# Substitutions in a minibinder against a DUF4913 protein

The target was a DUF4913 domain-containing protein from Actinomycetes.

Target sequence: MIVEFGSADDPATETHQGAEKERPLCFPNAGAWVEGWLLPHYRRNPATRRWDPQWWRYEEVGTVLEALWESWEQVRWGDAMASTAWFRDYLWPIMDRLTDPDGPFWDYDPPRSTDVPPQWAVTPAPRGWF

Starting binder sequence: SDRPTKAESDAMFDIKIAVWDKYQDRLKAAVRRGDDARKDELSAELMAELKRRLAKYGDKALLVIERMRRQVRKQLAEVAAQ

Folding the sequences together gives this model.
């Protein structure tokens, strides 16, 4: 039986006294998820896409990626069909729109680069932000 | 509705961080001691100050304000669970 998409590395500890009904989160917040999972799994040519390492400064981007992270936390408990549909219906359309040169990063002037990096960078958010 | 420029978004973000820094420790302390009345009072003060300082941005600030309310709620829920 296929029970989840993606990494099976779940650091959750099972020692709760009154058991919580909800499934444990793999990442504590959207910031951790963007850096730890999203960007390693969404690699594109920076010549044709826009990404500001300070993505959390953009309210639309922050709102959308928090929702995308929450949907990822949910679908990772589903079967393989749910996981592949999540890529088709959520990851690719959403990230393709956010990184479009006419999307929310339109006013960001990216650094010049001839290299395709292994993943896009993030800058740490301020204390207590996430 | 107008879409803010990056300069406007940065300015609004800096205001949001400044307001959060002013209130976050007191909010978290109120949550830790179970003082719901104080938590609610401080939350209302935070939102009022944010709205006042963002007033010149008009509708451009609506998403900032909405997201701040959600972020404060999530931060305080995390403290309550500790």
């Amino acid at each position: 039986m296929i029970v989840e998409f993606g990494s099976a590395d779940d650091p959750a500890t099972e020692t709760h006294q009154g058991a919580e009904k909800e499934r444990p989160l793999c990442f504590p917040n959207a910031g951790a998820w963007v850096e730890g999972w999203l960007l390693p799994h969404y690699r594109r040519n920076p010549a044709t896409r826009r990404w500001d390492p300070q993505w959390w400064r953009y309210e639309e981007v922050g709102t959308v990626l928090e929702a995308l992270w929450e949907s990822w936390e949910q679908v990772r408990w589903g079967d393989a069909m749910a996981s592949t549909a999540w890529f088709r219906d959520y990851l690719w359309p959403i990230m393709d729109r956010l990184t479009d040169p006419d999307g929310p990063f339109w006013d960001y002037d990216p650094p010049r680069s001839t290299d395709v990096p292994p993943q896009w960078a993030v800058t740490p958010a301020p204390r207590g932000w996430f | 509705s107008d879409r803010p420029t990056k300069a406007e978004s940065d300015a609004m973000f800096d205001i949001k961080i400044a307001v959060w820094d002013k209130y976050q420790d007191r909010l978290k302390a109120a949550v830790r001691r179970g003082d719901d009345a104080r938590k609610d009072e401080l939350s209302a003060e935070l939102m009022a100050e944010l709205k006042r300082r963002l007033a010149k941005y008009g509708d451009k600030a609506l998403l900032v304000i909405e997201r701040m309310r959600r972020q404060v709620r999530k931060q305080l829920a995390e403290v309550a669970a500790q």

All structures and binding outcomes here were computed, with no experimental measurement behind them.

## Helices 1 and 3 facing the target's E59, E66 and R127

According to the structural model, K16R decreased binding to the target. In the starting design, K16 on binder helix 1 formed a salt bridge with the target's E59 and lay against its W129. The mutant could not be placed reliably, so its contacts were unknown. Arginine kept the charge, which suggested that side-chain shape also mattered. The starting design remained the current lead.

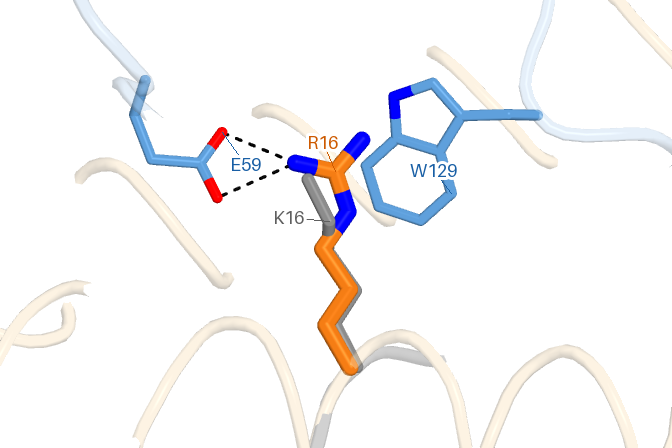
K16R beside the target's E59 and W129, with the old side chain gray, the new one orange and target residues blue. The close-ups each come from a single predicted structure, whose polar contacts are dashed; a bond that most other predictions lack is treated as absent in the text.

The Q24S mutant was predicted to bring no real gain or loss, and was set aside. Q24, on helix 1, had hydrogen-bonded to the target's R127. The shorter serine made no lasting contact, and the neighboring binder D25 lost its salt bridge to R127. These polar links apparently contributed little.

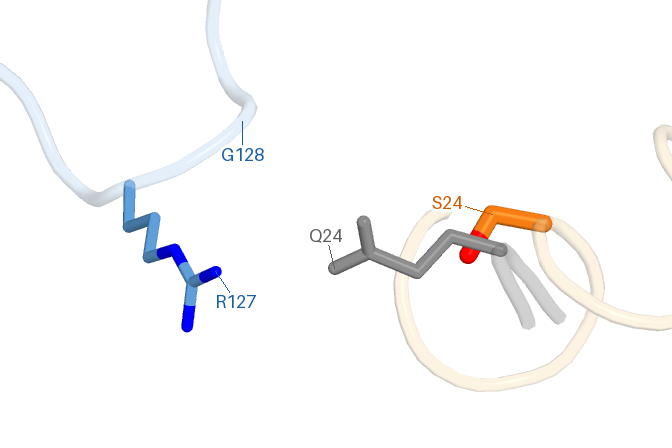
Q24S with the target's R127 and G128.

With R67Y and R70I together on helix 3, affinity was expected to stay about level, and neither was kept. R67 had paired with the target's E59 and touched G62, while R70 had paired with E66. Tyrosine still rested against E59, but isoleucine found no steady partner. Contacts elsewhere were both gained and lost, so compensation may have masked the cost of the missing salt bridges.

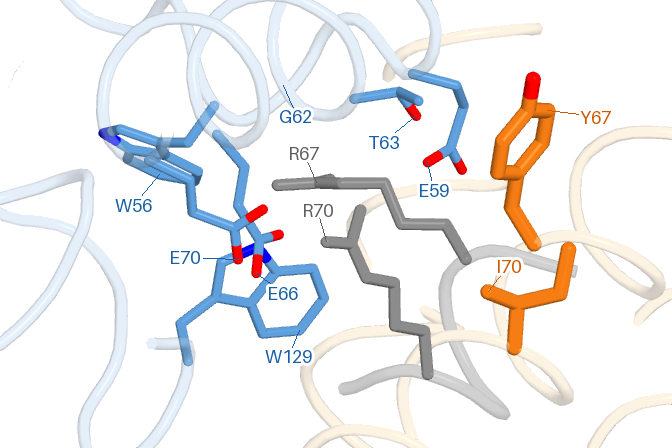
R67Y and R70I among target residues including E59, G62, T63 and E66.

Where K16I and V64N were made, predicted affinity fell sharply. Isoleucine removed the charge that had paired with the target's E59, and asparagine made polar a helix 3 side chain that had leaned on the same glutamate. No dependable complex emerged, and the two effects could not be separated.

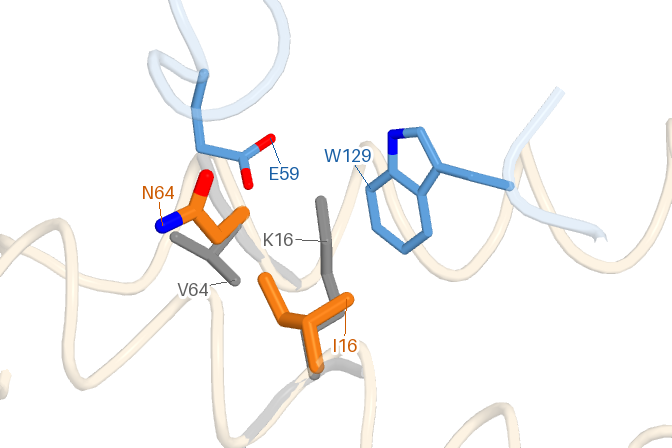
K16I and V64N laid onto the earlier design's pose, near the target's E59 and W129.

S9N with E78K rendered the binder more potent than the current lead in the prediction. Position 9, on helix 1, had no steady contact before or after. On helix 3, E78 had only grazed the target's F130, whereas K78 formed a salt bridge with E66. The binder shifted, bringing its Q75 against the target's W129 backbone and F130, while its D10 and K16 lost their salt bridges. A positive charge plausibly suited this acidic surface, though neither substitution was tested alone. This mutant became the current lead.

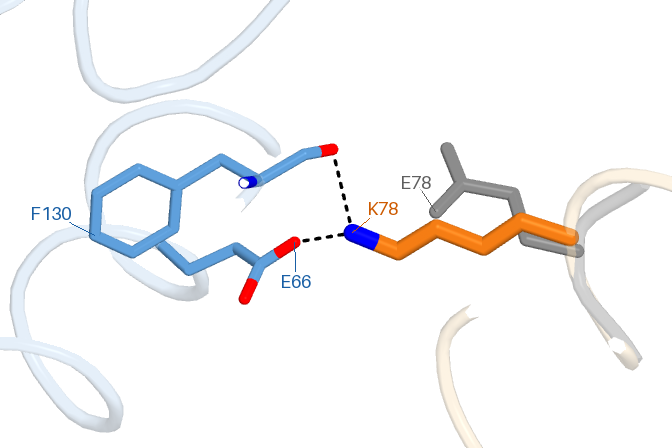
E78K with the target's E66 and F130, the old binder laid onto the new pose.

In the model, K16R combined with R70E decreased binding. In the current lead, K16 touched the target's W129 and R70 paired with E59. The mutant's placement was uncertain, but the loss echoed that of K16R alone, and a glutamate near E59 may have added repulsion. Both were discarded.

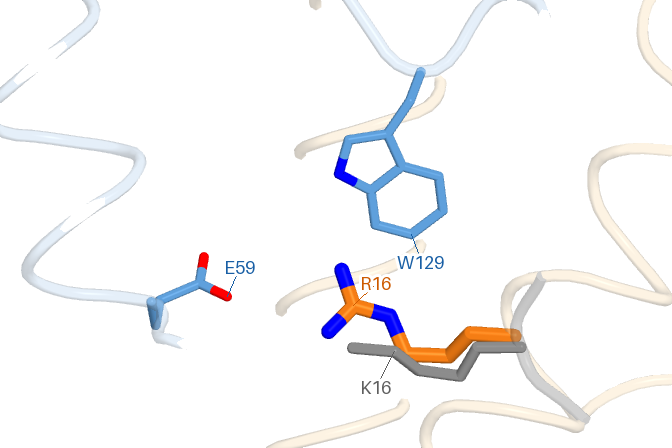
K16R near the target's E59 and W129.

## The target's D52–Y58 stretch, W106 loop and W129

The D10Y mutant was a keeper, predicted to bind better. D10, on helix 1, had been only brushing the target's R57. Tyrosine hydrogen-bonded to the target's D52 and Q54 and nestled against Q54, R57 and Y58, and the binder adopted a different pose. A ring tipped with a hydroxyl probably suited this patch by offering both packing surface and a polar partner. Y10 joined N9 and K78 in the current lead.

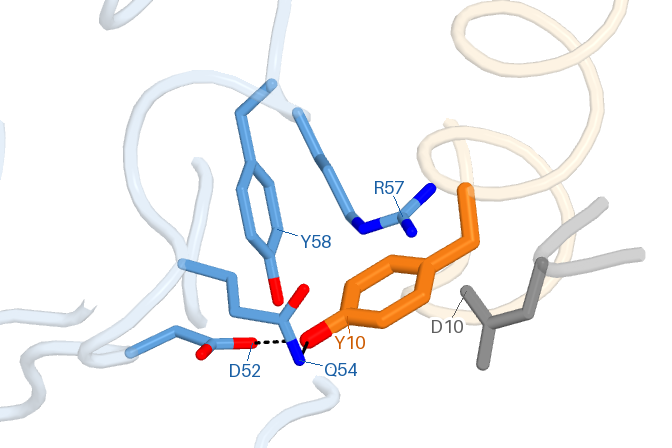
D10Y with the target's D52, Q54, R57 and Y58.

With P4K and Q75N, affinity was expected to decrease greatly. P4, in the binder's N-terminal loop, had made a backbone hydrogen bond to the target's W106, whereas lysine held no contact. On helix 3, Q75 had no steady partner in the current lead, and asparagine merely skimmed the target's G128, W129 and F130. The binder shifted, and its R67 lost its packing against the target's T63. Proline's rigidity may have held the loop in place, although Q75N could have shared the blame.

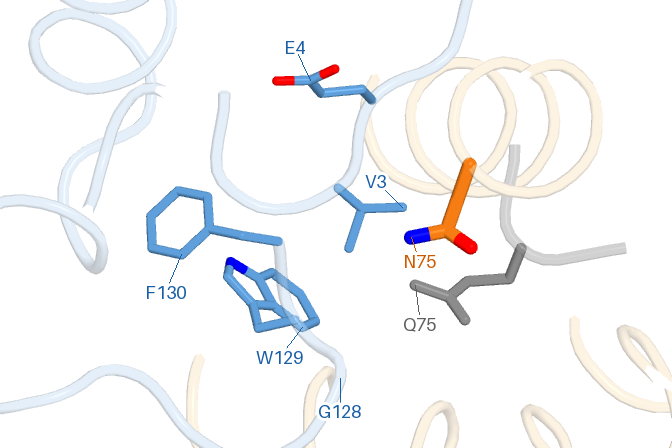
Q75N with the target's V3, E4, G128, W129 and F130.

Where K16Y was made, computed affinity dropped steeply. The lysine had lain against the target's E59 and W129, with its salt bridge to E59 back in place in the current lead. The mutant gave no trustworthy pose. A bulky, neutral ring presumably could not replace a flexible chain ending in a positive charge.

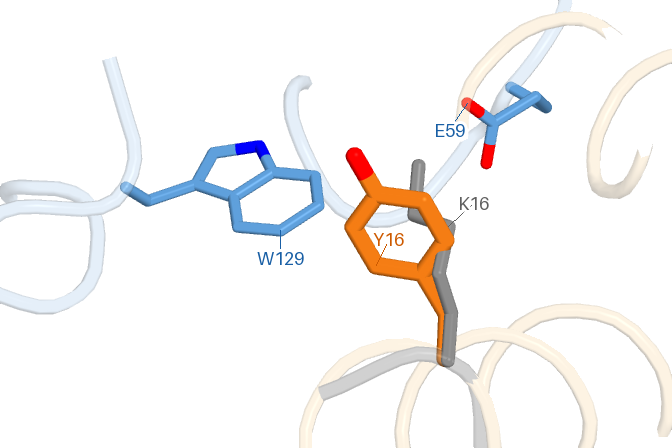
K16Y laid onto the earlier design's pose, beside the target's E59 and W129.

I17V with R67E was predicted to leave the binder far less potent than the current lead. I17, on helix 1, had touched the target's W129. R67 by now bridged the target's E59 and E66 and hydrogen-bonded to T63 and the G62 backbone. The mutant could not be positioned with confidence. An acid between two glutamates was a likely cause, though the smaller valine may also have cost packing.

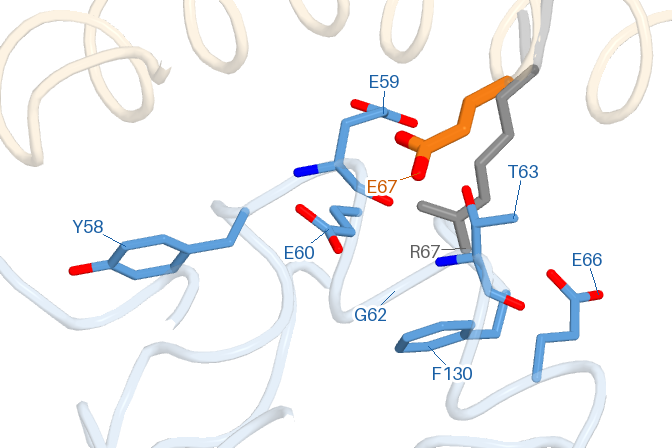
R67E laid onto the earlier design's pose, among target residues including E59, G62, T63 and E66.

According to the structural model, K6I left binding essentially unaffected, and it was not adopted. At the start of helix 1, both residues made a backbone hydrogen bond to the target's D107 and sat against D107 and Y108. The binder shifted and its T5 lost contact with D107. Position 6 seemed to work through its backbone and aliphatic carbons more than its charge.

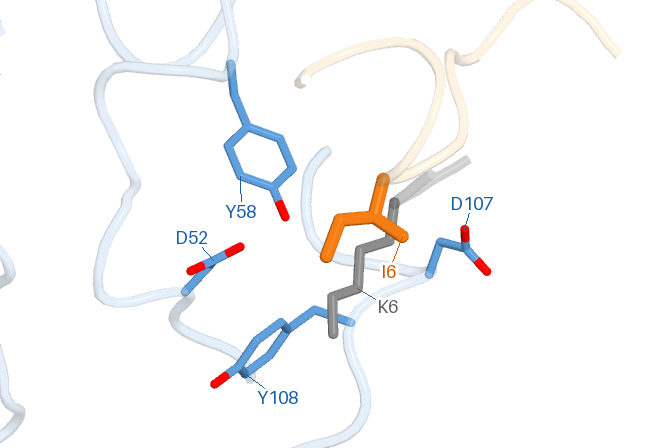
K6I with the target's D52, Y58, D107 and Y108.

The K16H mutant was one to drop, with far weaker predicted binding. No reliable arrangement was found to compare with lysine's contacts at the target's E59 and W129. Histidine, shorter and mostly uncharged at neutral pH, probably could not sustain the salt bridge.

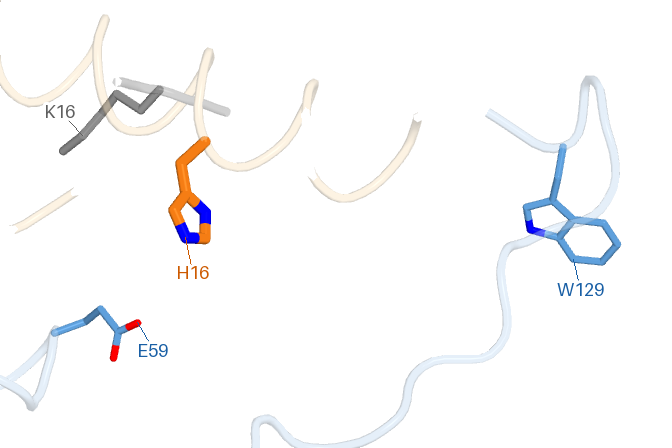
K16H beside the target's E59 and W129.

## The binder's N-terminal loop and the helices at the interface

With T5S and R70E, affinity was expected to stay put, and the current lead was retained. Serine preserved the binder loop's contacts with the target's W106 and D107, suggesting that threonine's methyl group was dispensable. R70 had been paired with the target's D9, while glutamate found no regular partner in the shifted pose. That salt bridge appeared to matter little.

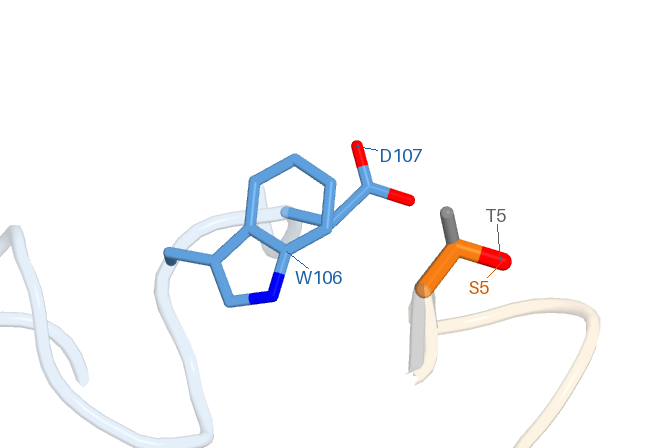
T5S with the target's W106 and D107, the old binder laid onto the new pose.

Where N9L and R67N were made, modelled affinity plunged. N9 had come to rest against the target's Y58, and R67 had engaged E59, G62, T63 and E66. The mutant had no well-defined binding mode. A short, neutral asparagine was unlikely to span arginine's network, but a cost from N9L could not be excluded.

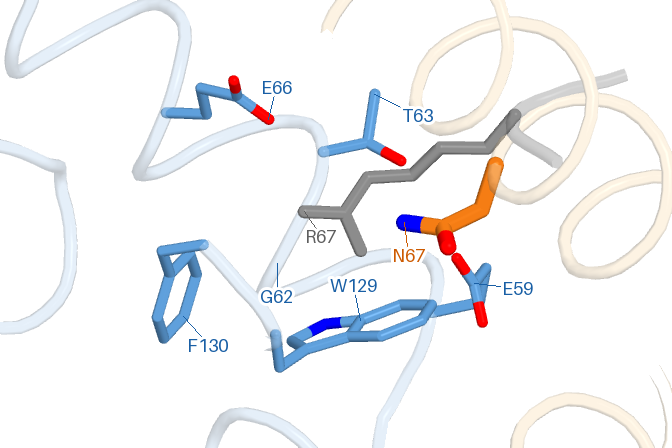
R67N laid onto the earlier design's pose, among target residues including E59, G62, T63 and E66.

R3E with K16L was predicted to make the binder much less potent than the current lead. R3, in the loop, had formed a salt bridge with the target's D102, hydrogen-bonded to its backbone and touched W106. The mutant's contacts could not be established. Glutamate may have repelled D102, while leucine lacked the charge to pair with the target's E59.

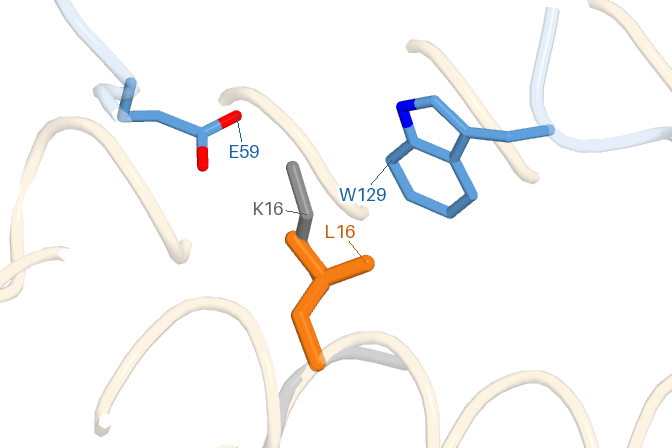
K16L laid onto the earlier design's pose, near the target's E59 and W129.

In the model, T5Y with V64R greatly decreased binding. T5 had touched the target's W106 and D107. Tyrosine spread over Y58, P104 and W106, with a backbone hydrogen bond to D107. R64 touched the target's E59, as valine had, without forming a salt bridge. As the binder shifted, its R3 left the target's W106 for D109, its P4 lost the hydrogen bond to W106, and its K6 lost packing against D107. One or both larger side chains may have displaced the loop, at a cost the new contacts did not repay.

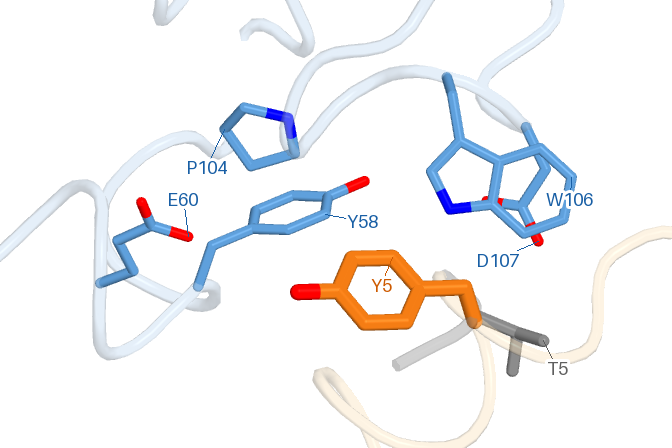
T5Y with the target's Y58, E60, P104, W106 and D107.

The mutant carrying R3A and I17M was predicted to bind better, and became the current lead. Alanine gave up arginine's bonds to the target's D102 and scarcely reached W106. Methionine lay against the target's W129, as isoleucine had. Its flexible chain may have fitted the ring better, but the contacts did not explain the gain.

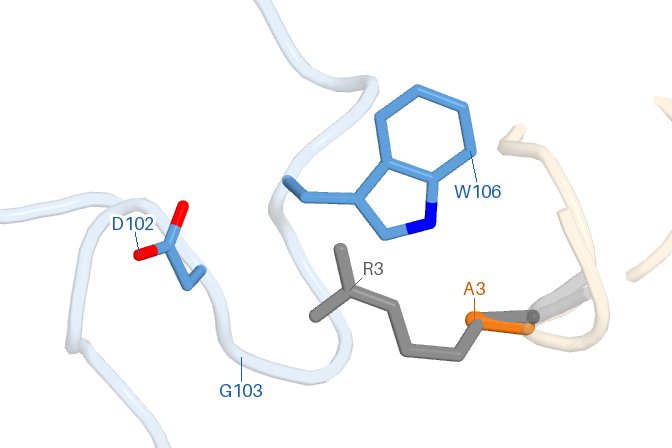
R3A with the target's D102, G103 and W106.

With A3R and K56P, affinity was expected to increase, and both were carried forward. The restored R3 hydrogen-bonded to the target's D102 backbone and settled against W106 again. Binder position 56, in helix 2, made no steady target contact as either lysine or proline. Proline might have acted indirectly by altering that helix, but its effect was not separated from arginine's.

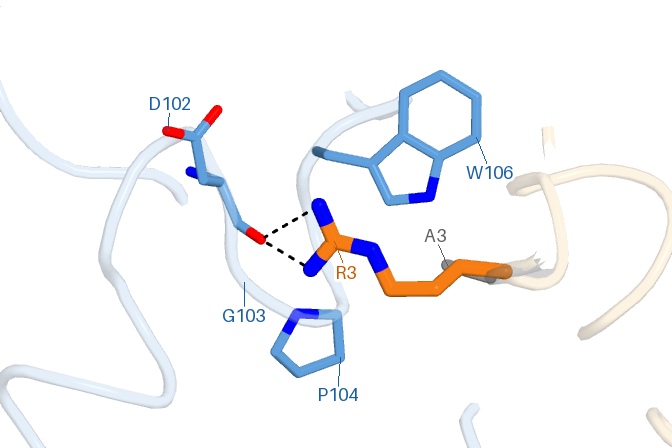
A3R with the target's D102, G103, P104 and W106.

Where P4K and F13L were made, predicted affinity fell far below that of the current lead, and neither was kept. P4, in the binder's loop, had made a backbone hydrogen bond to the target's W106. F13, on helix 1, had been nestled among the target's W56, R57, P126 and W129. The model did not settle on a placement for the mutant, leaving its contacts unknown. The smaller leucine may have filled this partly aromatic site poorly, but P4K had also appeared in an earlier pair that fared very badly, so either substitution could have been responsible.

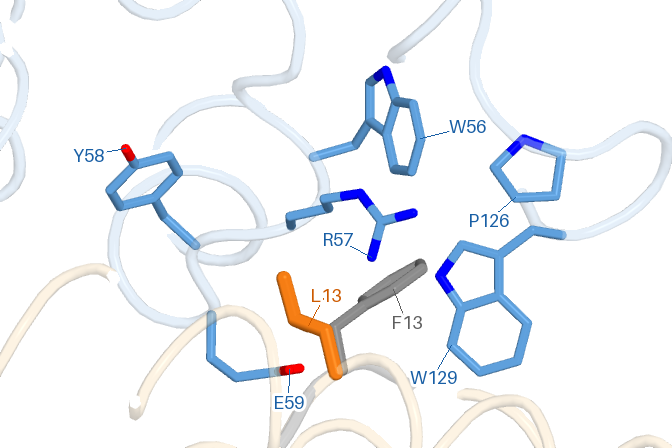
F13L laid onto the earlier design's pose, among target residues including W56, R57, P126 and W129.

## The interface as a whole

The mutant that introduced A3R and K56P was the best design overall, with a confidently modelled interface and far better predicted binding than the start. It carried S9N, D10Y, I17M, K56P and E78K, of which only D10Y had been tested alone.

Final binder sequence: SDRPTKAENYAMFDIKMAVWDKYQDRLKAAVRRGDDARKDELSAELMAELKRRLAPYGDKALLVIERMRRQVRKQLAKVAAQ

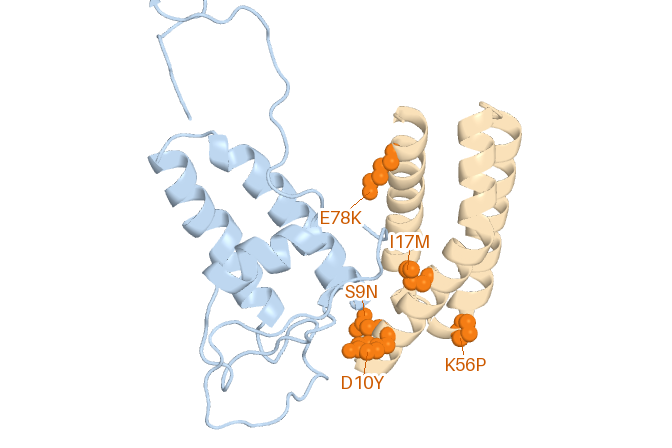
The whole final complex, with the target pale blue, the binder pale orange and side chains that differ from the start as orange spheres.

The predictions favored long, positive side chains facing the target's acidic E59, E66 and E70, supplied by the binder's K16, R67 and K74. Lysine at 16 was the clearest requirement: arginine was worse, tyrosine and histidine were far worse, and so were the pairs containing isoleucine or leucine. At 67, pairs containing glutamate or asparagine fared very badly, although one containing tyrosine was tolerated in the starting design. Lysine at 78 arrived in a favorable pair and ended up bonded to the target's F130 backbone.

Beside those charges, the models favored aromatic and hydrophobic packing from helix 1. The binder's Y10 engaged the target's D52, Q54, R57 and Y58, while its F13, M17 and W20 gathered around the target's W129. In the loop, the predictions favored keeping the backbone hydrogen bond from P4 to the target's W106, along with that from the nearby K6 to D107.

Binder positions 6, 24 and 70 tolerated some change, and position 5 accepted serine. The predictions argued against replacing K16 and, less certainly because the substitutions came in pairs, against an acidic or short residue at 67, lysine at 4, leucine at 13, or added bulk at both 5 and 64.